Designing a minibinder against a Spirochaetota chemotaxis protein

A tyrosine on one of the target's strands marks this binding site, offering both an aromatic ring to lean against and a hydroxyl for hydrogen bonding. Around it lie an isoleucine and several positively charged side chains. The target is a chemotaxis protein from Spirochaetota, possibly a single domain of it, and the binder has 67 residues.

Target sequence: MQIKADFINPFLEAATIVFRDVLQQDLIRGKIGIKDSPAPSHEIAIVIGVVGSFSGEVVYSMNYDAAYKISRKLVPGLSDDDVKNEYKDILGEIANMTTGNAMNIFTSAGQSVEITTPNIQETQNTSVRFNKKPTLSINLYSKFGRIEVNVAIA

Starting binder: PTKEELRALLEIDKAENENTLRGIRAKLKELYADGKADKDTIKMYETAFEDYEAERARLERELAALN

Backbone model:
Amino acid sequence: MQIKADFINPFLEAATIVFRDVLQQDLIRGKIGIKDSPAPSHEIAIVIGVVGSFSGEVVYSMNYDAAYKISRKLVPGLSDDDVKNEYKDILGEIANMTTGNAMNIFTSAGQSVEITTPNIQETQNTSVRFNKKPTLSINLYSKFGRIEVNVAIA
Amino acid sequence: PTKEELRALLEIDKAENENTLRGIRAKLKELYADGKADKDTIKMYETAFEDYEAERARLERELAALN
């Protein structure tokens, strides 16, 4: 099995940039690991497909607390009820920015790739299916909470 | 990979993990002693510590399984 950090590093760089520039927060990067699927570890999953020179998916996963804190940072003044209704759209925007920035890095290296619209899911309320597929995985730690990034692209 | 190659890779991962844990533990000790440390910063390092400790346990189990 040939999985190279080259597929996950653009996402890590992109996430660092987005957190610093958009959320005004630094990140602690965990260790890159290998999983046998991109299945999310936490309550919320944001799934974005990648198509082109290589294909697959990236999955961002976090608990509700982290999702709400990120959402409140981007849209200050959200009530507890409003954040529960709005967080998916807000997280979709952050995931789009992160994945888009990562795709720009791939494009600068001569790759032709596009991304799909984010699919935001609550893992306890859905029968989300993730095929077995070699996956690079890393946790990112912020004051908002832990964010898992799973990259299953080949 | 051979059993010996896998053991060597796991030992490298274990050493890196242990070095990272020492750094996180030192930072947490500093934050706990600071009466004004930001609560969310403490939580961030505590979460990272828990994850690296779980990884340490996994690595030890895999190394033991190779014996």
């Amino acid at each position: 099995m040939q999985i190279k950090a080259d597929f996950i590093n653009p996402f890590l760089e992109a996430a660092t940039i987005v957190f610093r520039d958009v959320l005004q927060q630094d990140l602690i990067r965990g260790k890159i690991g290998i999983k046998d699927s991109p299945a999310p570890s936490h309550e919320i999953a944001i799934v974005i497909g990648v198509v082109g020179s290589f294909s697959g998916e990236v999955v961002y996963s976090m608990n509700y607390d982290a999702a709400y804190k990120i959402s409140r940072k981007l849209v200050p003044g959200l009530s507890d009820d409003d954040v529960k209704n709005e967080y998916k759209d807000i997280l979709g925007e952050i995931a789009n920015m992160t994945t888009g920035n990562a795709m720009n890095i791939f494009t600068s290296a001569g790759q032709s790739v596009e991304i799909t619209t984010p699919n935001i899911q609550e893992t306890q309320n859905t029968s989300v299916r993730f095929n077995k597929k070699p996956t690079l995985s890393i946790n990112l730690y912020s004051k908002f909470g832990r964010i898992e990034v799973n990259v299953a692209i080949a | 990979p051979t059993k010996e190659e896998l053991r060597a890779l796991l030992e490298i991962d274990k050493a890196e993990n242990e070095n990272t844990l020492r750094g996180i533990r030192a930072k947490l000790k500093e934050l706990y002693a600071d009466g004004k440390a930001d609560k969310d910063t403490i939580k961030m390092y505590e979460t990272a510590f828990e994850d690296y400790e779980a990884e340490r346990a996994r690595l030890e189990r895999e190394l033991a399984a190779l014996n």

Initially, the binder's second helix lays Met44, Thr47, Ala48 and Asp51 against that tyrosine, target Tyr141, while binder carboxylates pair with target Lys31, Lys69, Lys143 and Arg146. Each candidate is compared with the parent, the best design so far. All structures are predicted by computer, and all outcomes come from scoring their interfaces rather than from measurement.

1. Binder Asp38 to Pro, in the loop, comes with Asp40 to Glu and Ala48 to Thr in the second helix. Predicted affinity falls sharply, and no reliable complex emerges. In the parent, Asp38 and Asp40 form salt bridges with target Lys143 and Lys69, respectively, and Ala48 rests on target Tyr141. Lost charge, altered reach or added branching could each be responsible.

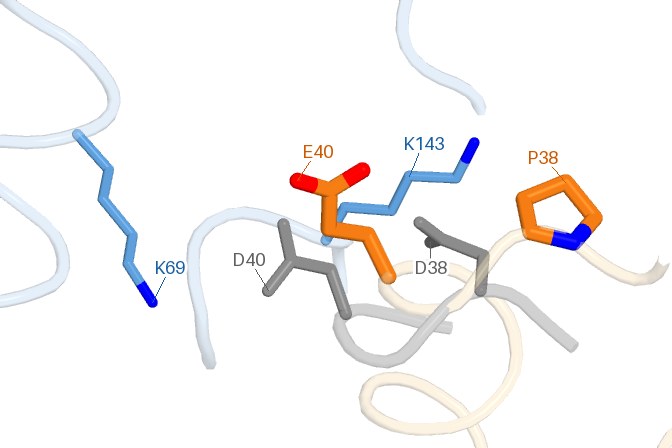
Binder Asp40 to Glu and Asp38 to Pro near target Lys69 and Lys143, with old side chains gray, new ones orange and target residues blue. Here and below, any dashes link polar atoms that lie close in one sampled model; only those that persist from model to model count as bonds in the text.

2. Thr41 to Trp and Asp51 to Trp, both in the binder's second helix, are far inferior by the score. Thr41 only grazes target Lys143, but Asp51 hydrogen-bonds to target Asn139 and Tyr141 and pairs with Arg146. A bulky, neutral ring cannot reproduce that network, which may explain why the candidate has no dependable placement.

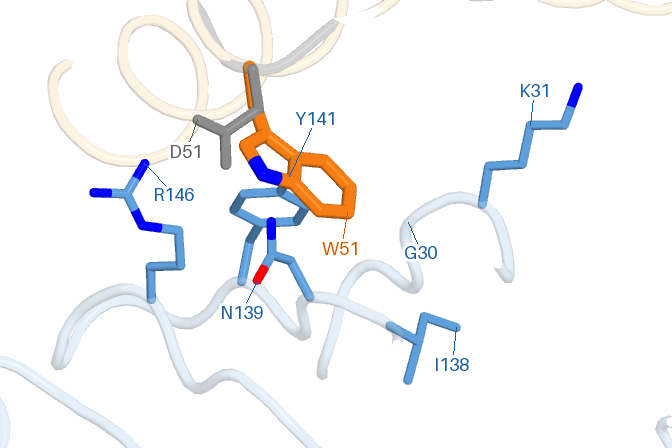
Binder Asp51 to Trp, laid onto the parent's pose, near target Asn139, Tyr141 and Arg146.

3. The second helix receives Tyr52 to Phe and Glu62 to Ala, and predicted affinity rises. Phe52 still covers target Gly30, whose lack of a side chain lets a ring approach closely, but gives up the tyrosine's hydrogen bond to the target Lys31 backbone. Position 62 has no lasting contact either way. The contacts do not explain the gain, and this pair is carried forward together.

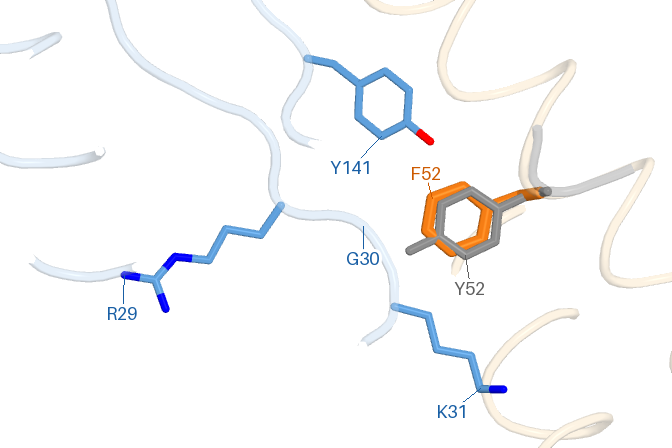
Binder Tyr52 to Phe beside target Gly30 and Lys31.

4. On its own, binder Asp51 to Asn is predicted to be very harmful. The parent's aspartate hydrogen-bonds to target Tyr141 and forms a salt bridge with Arg146, whereas the candidate cannot be placed with confidence. Asparagine has nearly the same shape but no charge, so the carboxylate appears essential here.

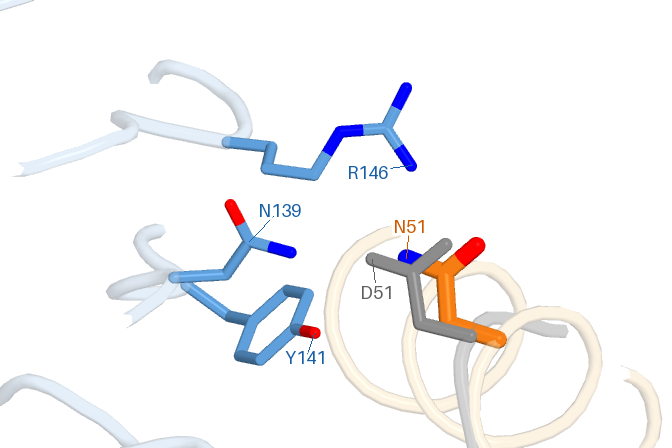
Binder Asp51 to Asn, overlaid on the parent's pose, with target Asn139, Tyr141 and Arg146.

5. With Met44 to Ser in the second helix, predicted affinity drops steeply. Methionine spans target Ile28, Tyr141 and Ser142. Serine hydrogen-bonds to the Ser142 backbone and touches Lys143 but leaves Ile28 and Tyr141, and binder Asp38 loses its salt bridge. A small polar group seems a poor exchange for nonpolar coverage.

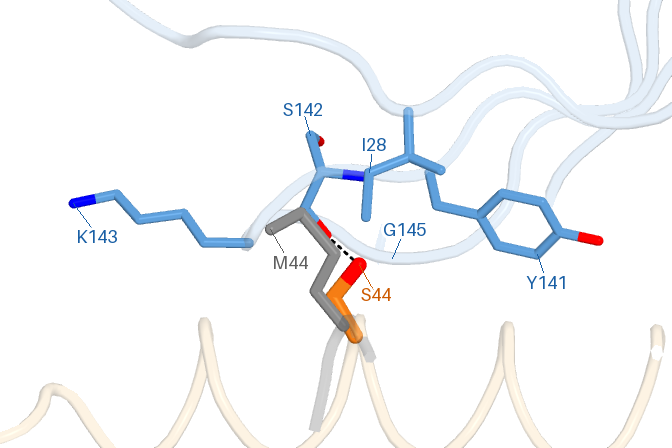
Binder Met44 to Ser among target Ile28, Tyr141, Ser142 and Lys143.

6. Thr20 to Arg, in the binder's first helix, is superior by the score. Threonine makes no persistent contact, while the longer arginine hydrogen-bonds to the backbone of target Arg29. Binder Met44 also gains contact with target Lys143. Reaching the backbone probably lets a positive side chain help even at this positively charged site. Arg20 joins the parent.

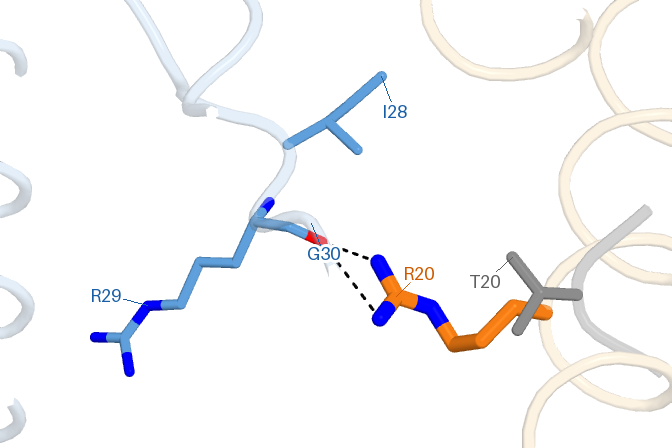
Binder Thr20 to Arg alongside target Ile28, Arg29 and Gly30.

7. Binder Met44 to Leu makes the candidate far inferior by the score. Leucine keeps target Ile28, Tyr141 and Ser142 but misses Lys143, while binder Asp51 gains a hydrogen bond to target Asn139. These modest changes hardly account for the loss, though methionine's flexible, unbranched chain may simply fit better.

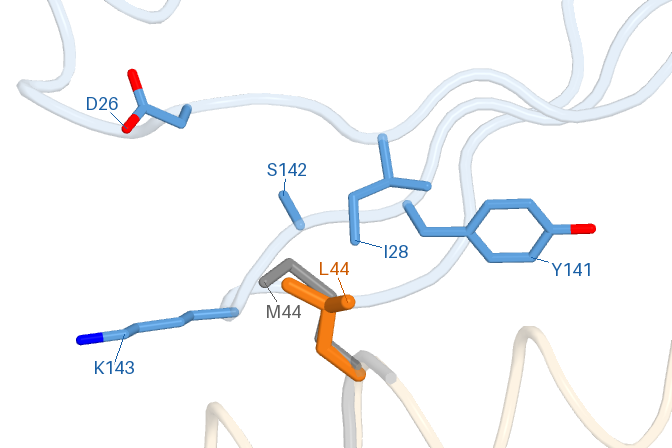
Binder Met44 to Leu with target Ile28, Tyr141, Ser142 and Lys143.

8. Asp13 to Asn in the first helix, with Phe52 to Leu and Glu55 to Ala in the second, lowers predicted affinity greatly. Position 13 loses its salt bridge with target Lys31, and position 55 its faint contact with that lysine. Leu52 only brushes Lys31 and no longer covers target Gly30. The whole edge of the interface loosens, so no single replacement can be blamed.

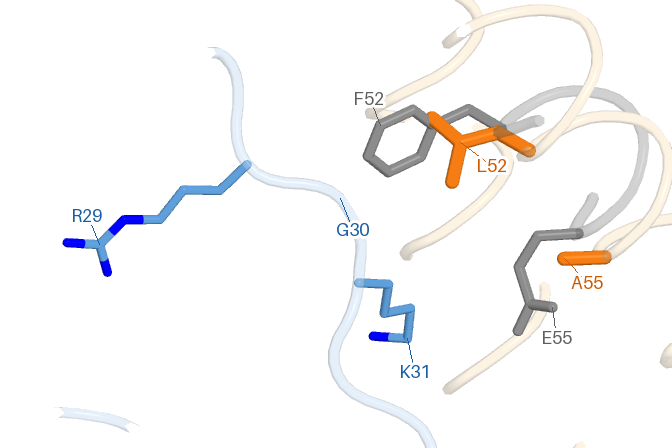
Binder Phe52 to Leu and Glu55 to Ala near target Gly30 and Lys31.

9. Leu9 to Ile, in the first helix, is predicted to be harmless. Neither side chain engages the target consistently, so exchanging these nonpolar isomers has little to act on. The parent stays.

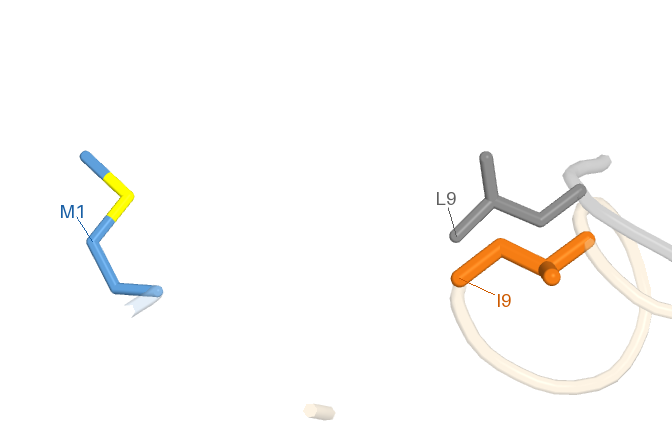
Binder Leu9 to Ile, with target Met1.

10. Ala48 to Met, Phe49 to Tyr and Phe52 to Tyr, all in the second helix, leave predicted affinity about level. Met48 touches target Ile28 and Tyr141 as alanine does, position 49 stays off the target, and Tyr52 holds Gly30 more loosely. New bonds from binder Lys43 to target Asp65 and binder Asp51 to target Asn139 may offset lost contacts at binder Met44 and Tyr45. None of the replacements is kept.

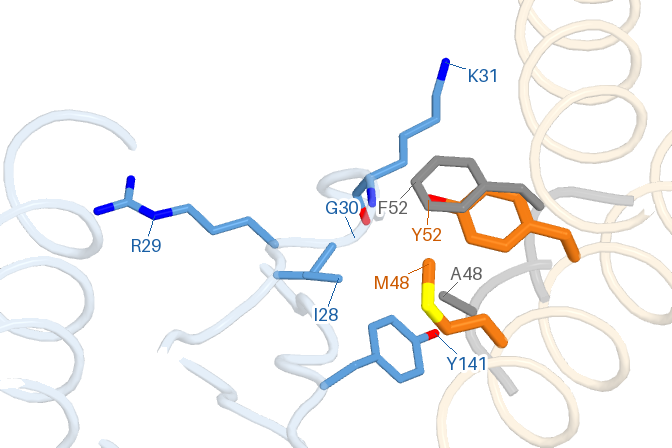
Binder Phe52 to Tyr and Ala48 to Met near target Ile28, Gly30 and Tyr141.

11. Together, Asp40 to Asn, Asp51 to Asn and Glu55 to Leu are predicted to be very harmful, yielding no trustworthy complex. They strip the second helix of carboxylates facing target Lys69, Arg146 and Lys31. Since Asn51 alone has the same effect, this says little about the other two.

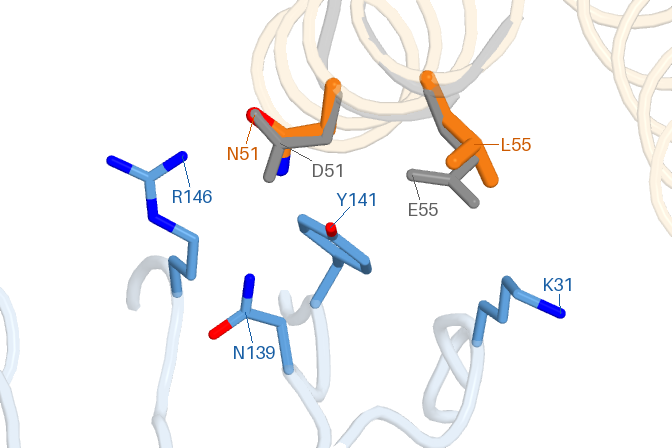
Binder Asp51 to Asn and Glu55 to Leu, laid onto the parent's pose, near target Lys31, Tyr141 and Arg146.

12. Combining binder Arg20 to Leu, Asp38 to Glu and Ala48 to Asp sends predicted affinity far down, and the placement becomes uncertain. Leucine cannot make arginine's hydrogen bond to target Arg29, and glutamate lengthens the partner of target Lys143. Asp48 would press a charge against target Ile28 and Tyr141. Any of these could contribute.

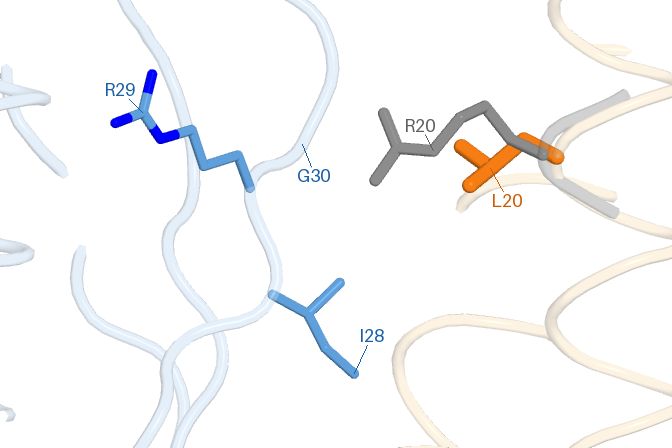
Binder Arg20 to Leu, overlaid on the parent's pose, beside target Ile28, Arg29 and Gly30.

13. Binder Asp51 to Glu with Phe52 to Leu is far inferior by the score, without a credible bound arrangement. Glutamate keeps the charge, but its extra length may misalign it with target Tyr141 and Arg146. Leucine also removes the ring from target Gly30, so length alone is not tested.

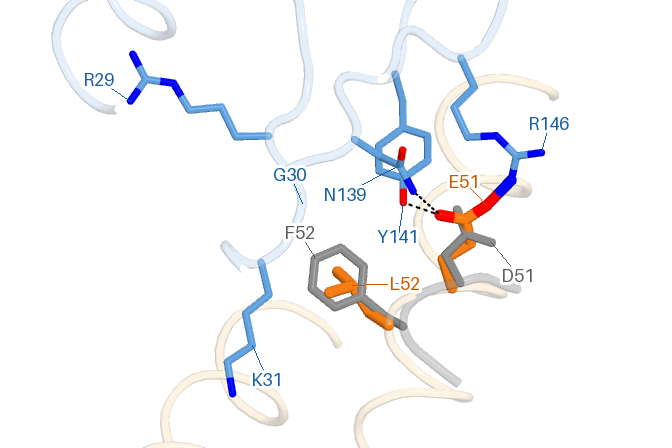
Binder Asp51 to Glu and Phe52 to Leu near target Gly30, Tyr141 and Arg146.

14. When the second helix takes Thr41 to Trp and Met44 to Val, predicted affinity falls. Trp41 reaches target Asp26, Ile28 and Lys143, and Val44 retains methionine's partners. Binder Thr47 loses target Arg146, while target Lys31 gains a salt bridge with binder Glu55 but also has the like charge of binder Arg58 nearby. The shorter valine may fill its space less well, despite the wider contact overall.

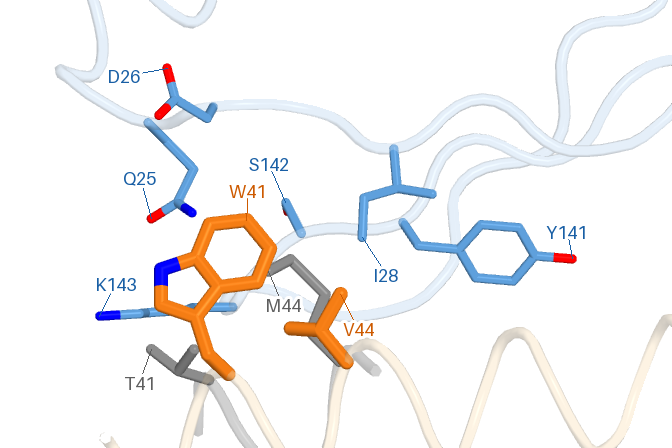
Binder Met44 to Val and Thr41 to Trp among target Asp26, Ile28, Tyr141 and Lys143.

15. Tyr45 to Trp, in the second helix, is about even by the score. Either ring lies against target Ile28, and binder Asp51 adds a hydrogen bond to target Asn139. The larger ring finds no new partner and is not kept.

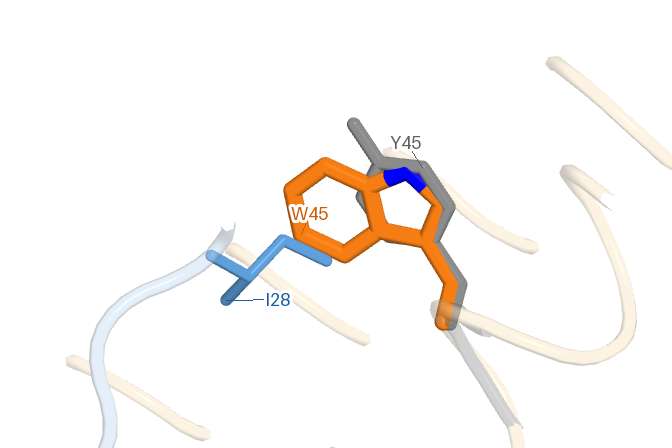
Binder Tyr45 to Trp next to target Ile28.

16. The binder replacements Arg20 to Ala, Thr41 to Glu and Ala48 to Tyr are predicted to be harmful. Ala20 loses the bond to target Arg29, Glu41 meets target Lys143, and Tyr48 hydrogen-bonds to the backbone at target Ser142 and Gly145. The binder shifts, perhaps to accommodate that tyrosine, breaking its Asp38 salt bridge and drawing Met44 off target Ile28. The new bonds apparently do not repay these losses.

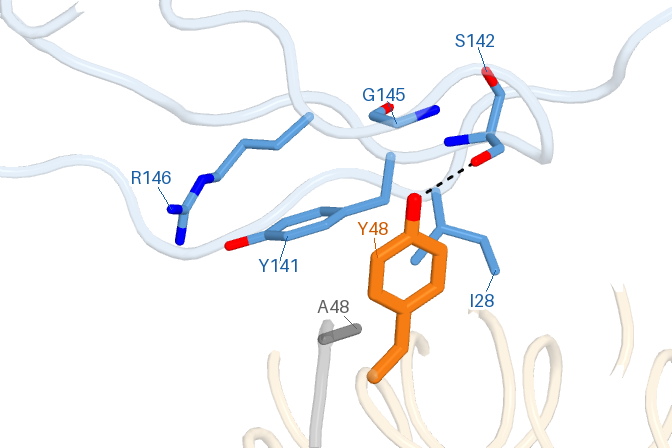
Binder Ala48 to Tyr near target Ile28, Tyr141, Ser142 and Gly145.

17. Lys29 to Asp, in the binder's first helix, leaves predicted affinity essentially unchanged. Neither residue engages the target, so the charge reversal has no direct partner. The parent is retained.

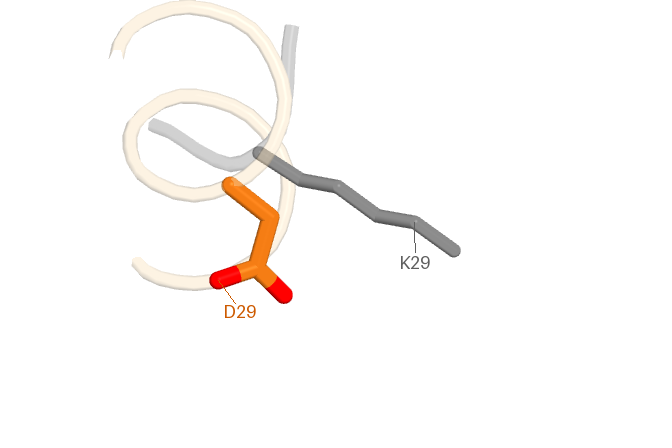
Binder Lys29 to Asp, with no target residue close enough to draw.

18. Binder Asp38 to Lys and Asp40 to Asn are inferior by the score. The salt bridges with target Lys143 and Lys69 both vanish, although Asn40 still touches Lys143 and binder Asp51 gains a hydrogen bond to target Asn139. This end of the site appears to prefer negative charge, yet the complex still forms in the model without it.

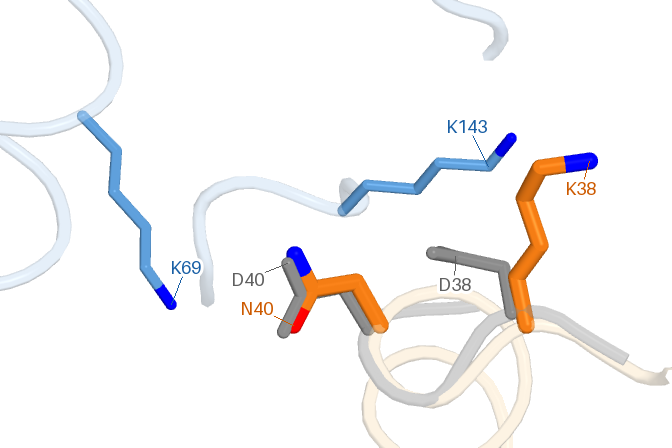
Binder Asp40 to Asn and Asp38 to Lys near target Lys69 and Lys143.

19. Lys14 to Tyr and Lys29 to Asp in the first helix, with Tyr45 to His in the second, are predicted to be helpful. Positions 14 and 29 remain off the target, His45 keeps the contact with target Ile28, and binder Met44 now also reaches target Leu27. Closer packing or a less positive binder might explain the gain, though Asp29 alone changes little. All three are carried forward.

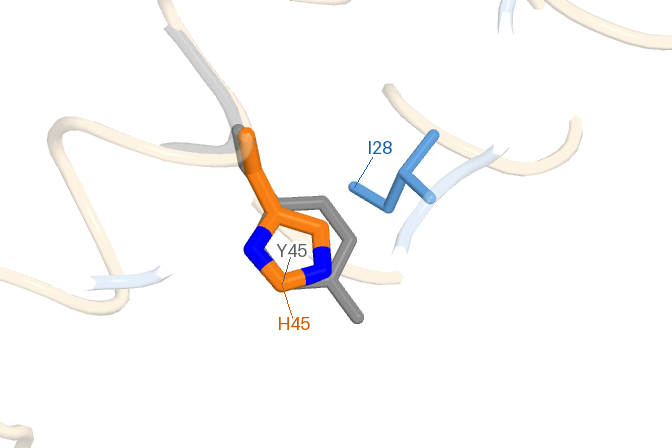
Binder Tyr45 to His beside target Ile28.

Candidate 19 is the best design overall, far superior to the start by the score and with a confidently modelled interface. It carries Lys14 to Tyr, Thr20 to Arg, Lys29 to Asp, Tyr45 to His, Tyr52 to Phe and Glu62 to Ala.

Final binder: PTKEELRALLEIDYAENENRLRGIRAKLDELYADGKADKDTIKMHETAFEDFEAERARLERALAALN

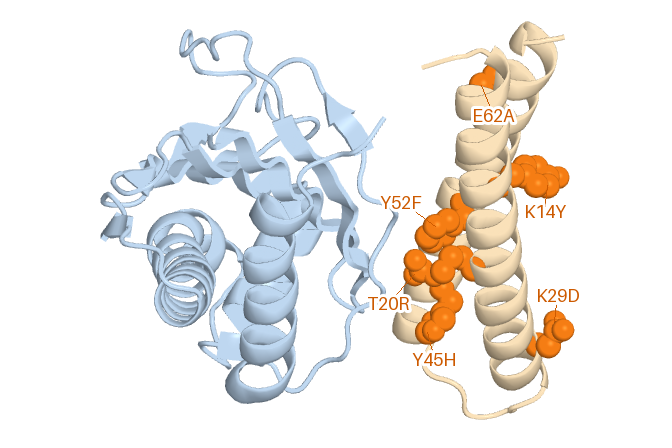
The final complex, with the target pale blue, the binder pale orange and side chains that differ from the start as orange spheres.

The predictions favor a binder built around two positions: aspartate at 51, linking target Tyr141 and Arg146, and methionine at 44, spread between target Ile28, Tyr141 and Lys143. Every candidate that alters either is inferior by the score. Nearby, they favor a ring at 45 against target Ile28, phenylalanine at 52 over target Gly30, and a nonpolar residue at 48, where alanine suffices.

At the rim, they favor arginine at 20 for the target Arg29 backbone, and carboxylates at 13, 38 and 40 for target Lys31, Lys143 and Lys69, although those acids are only tested in combinations. They argue against neutralizing position 51, shortening or branching position 44, and, less firmly, putting aspartate or tyrosine at 48 or leucine at 52. Extra contacts bring no predicted benefit when these anchors are given up for them.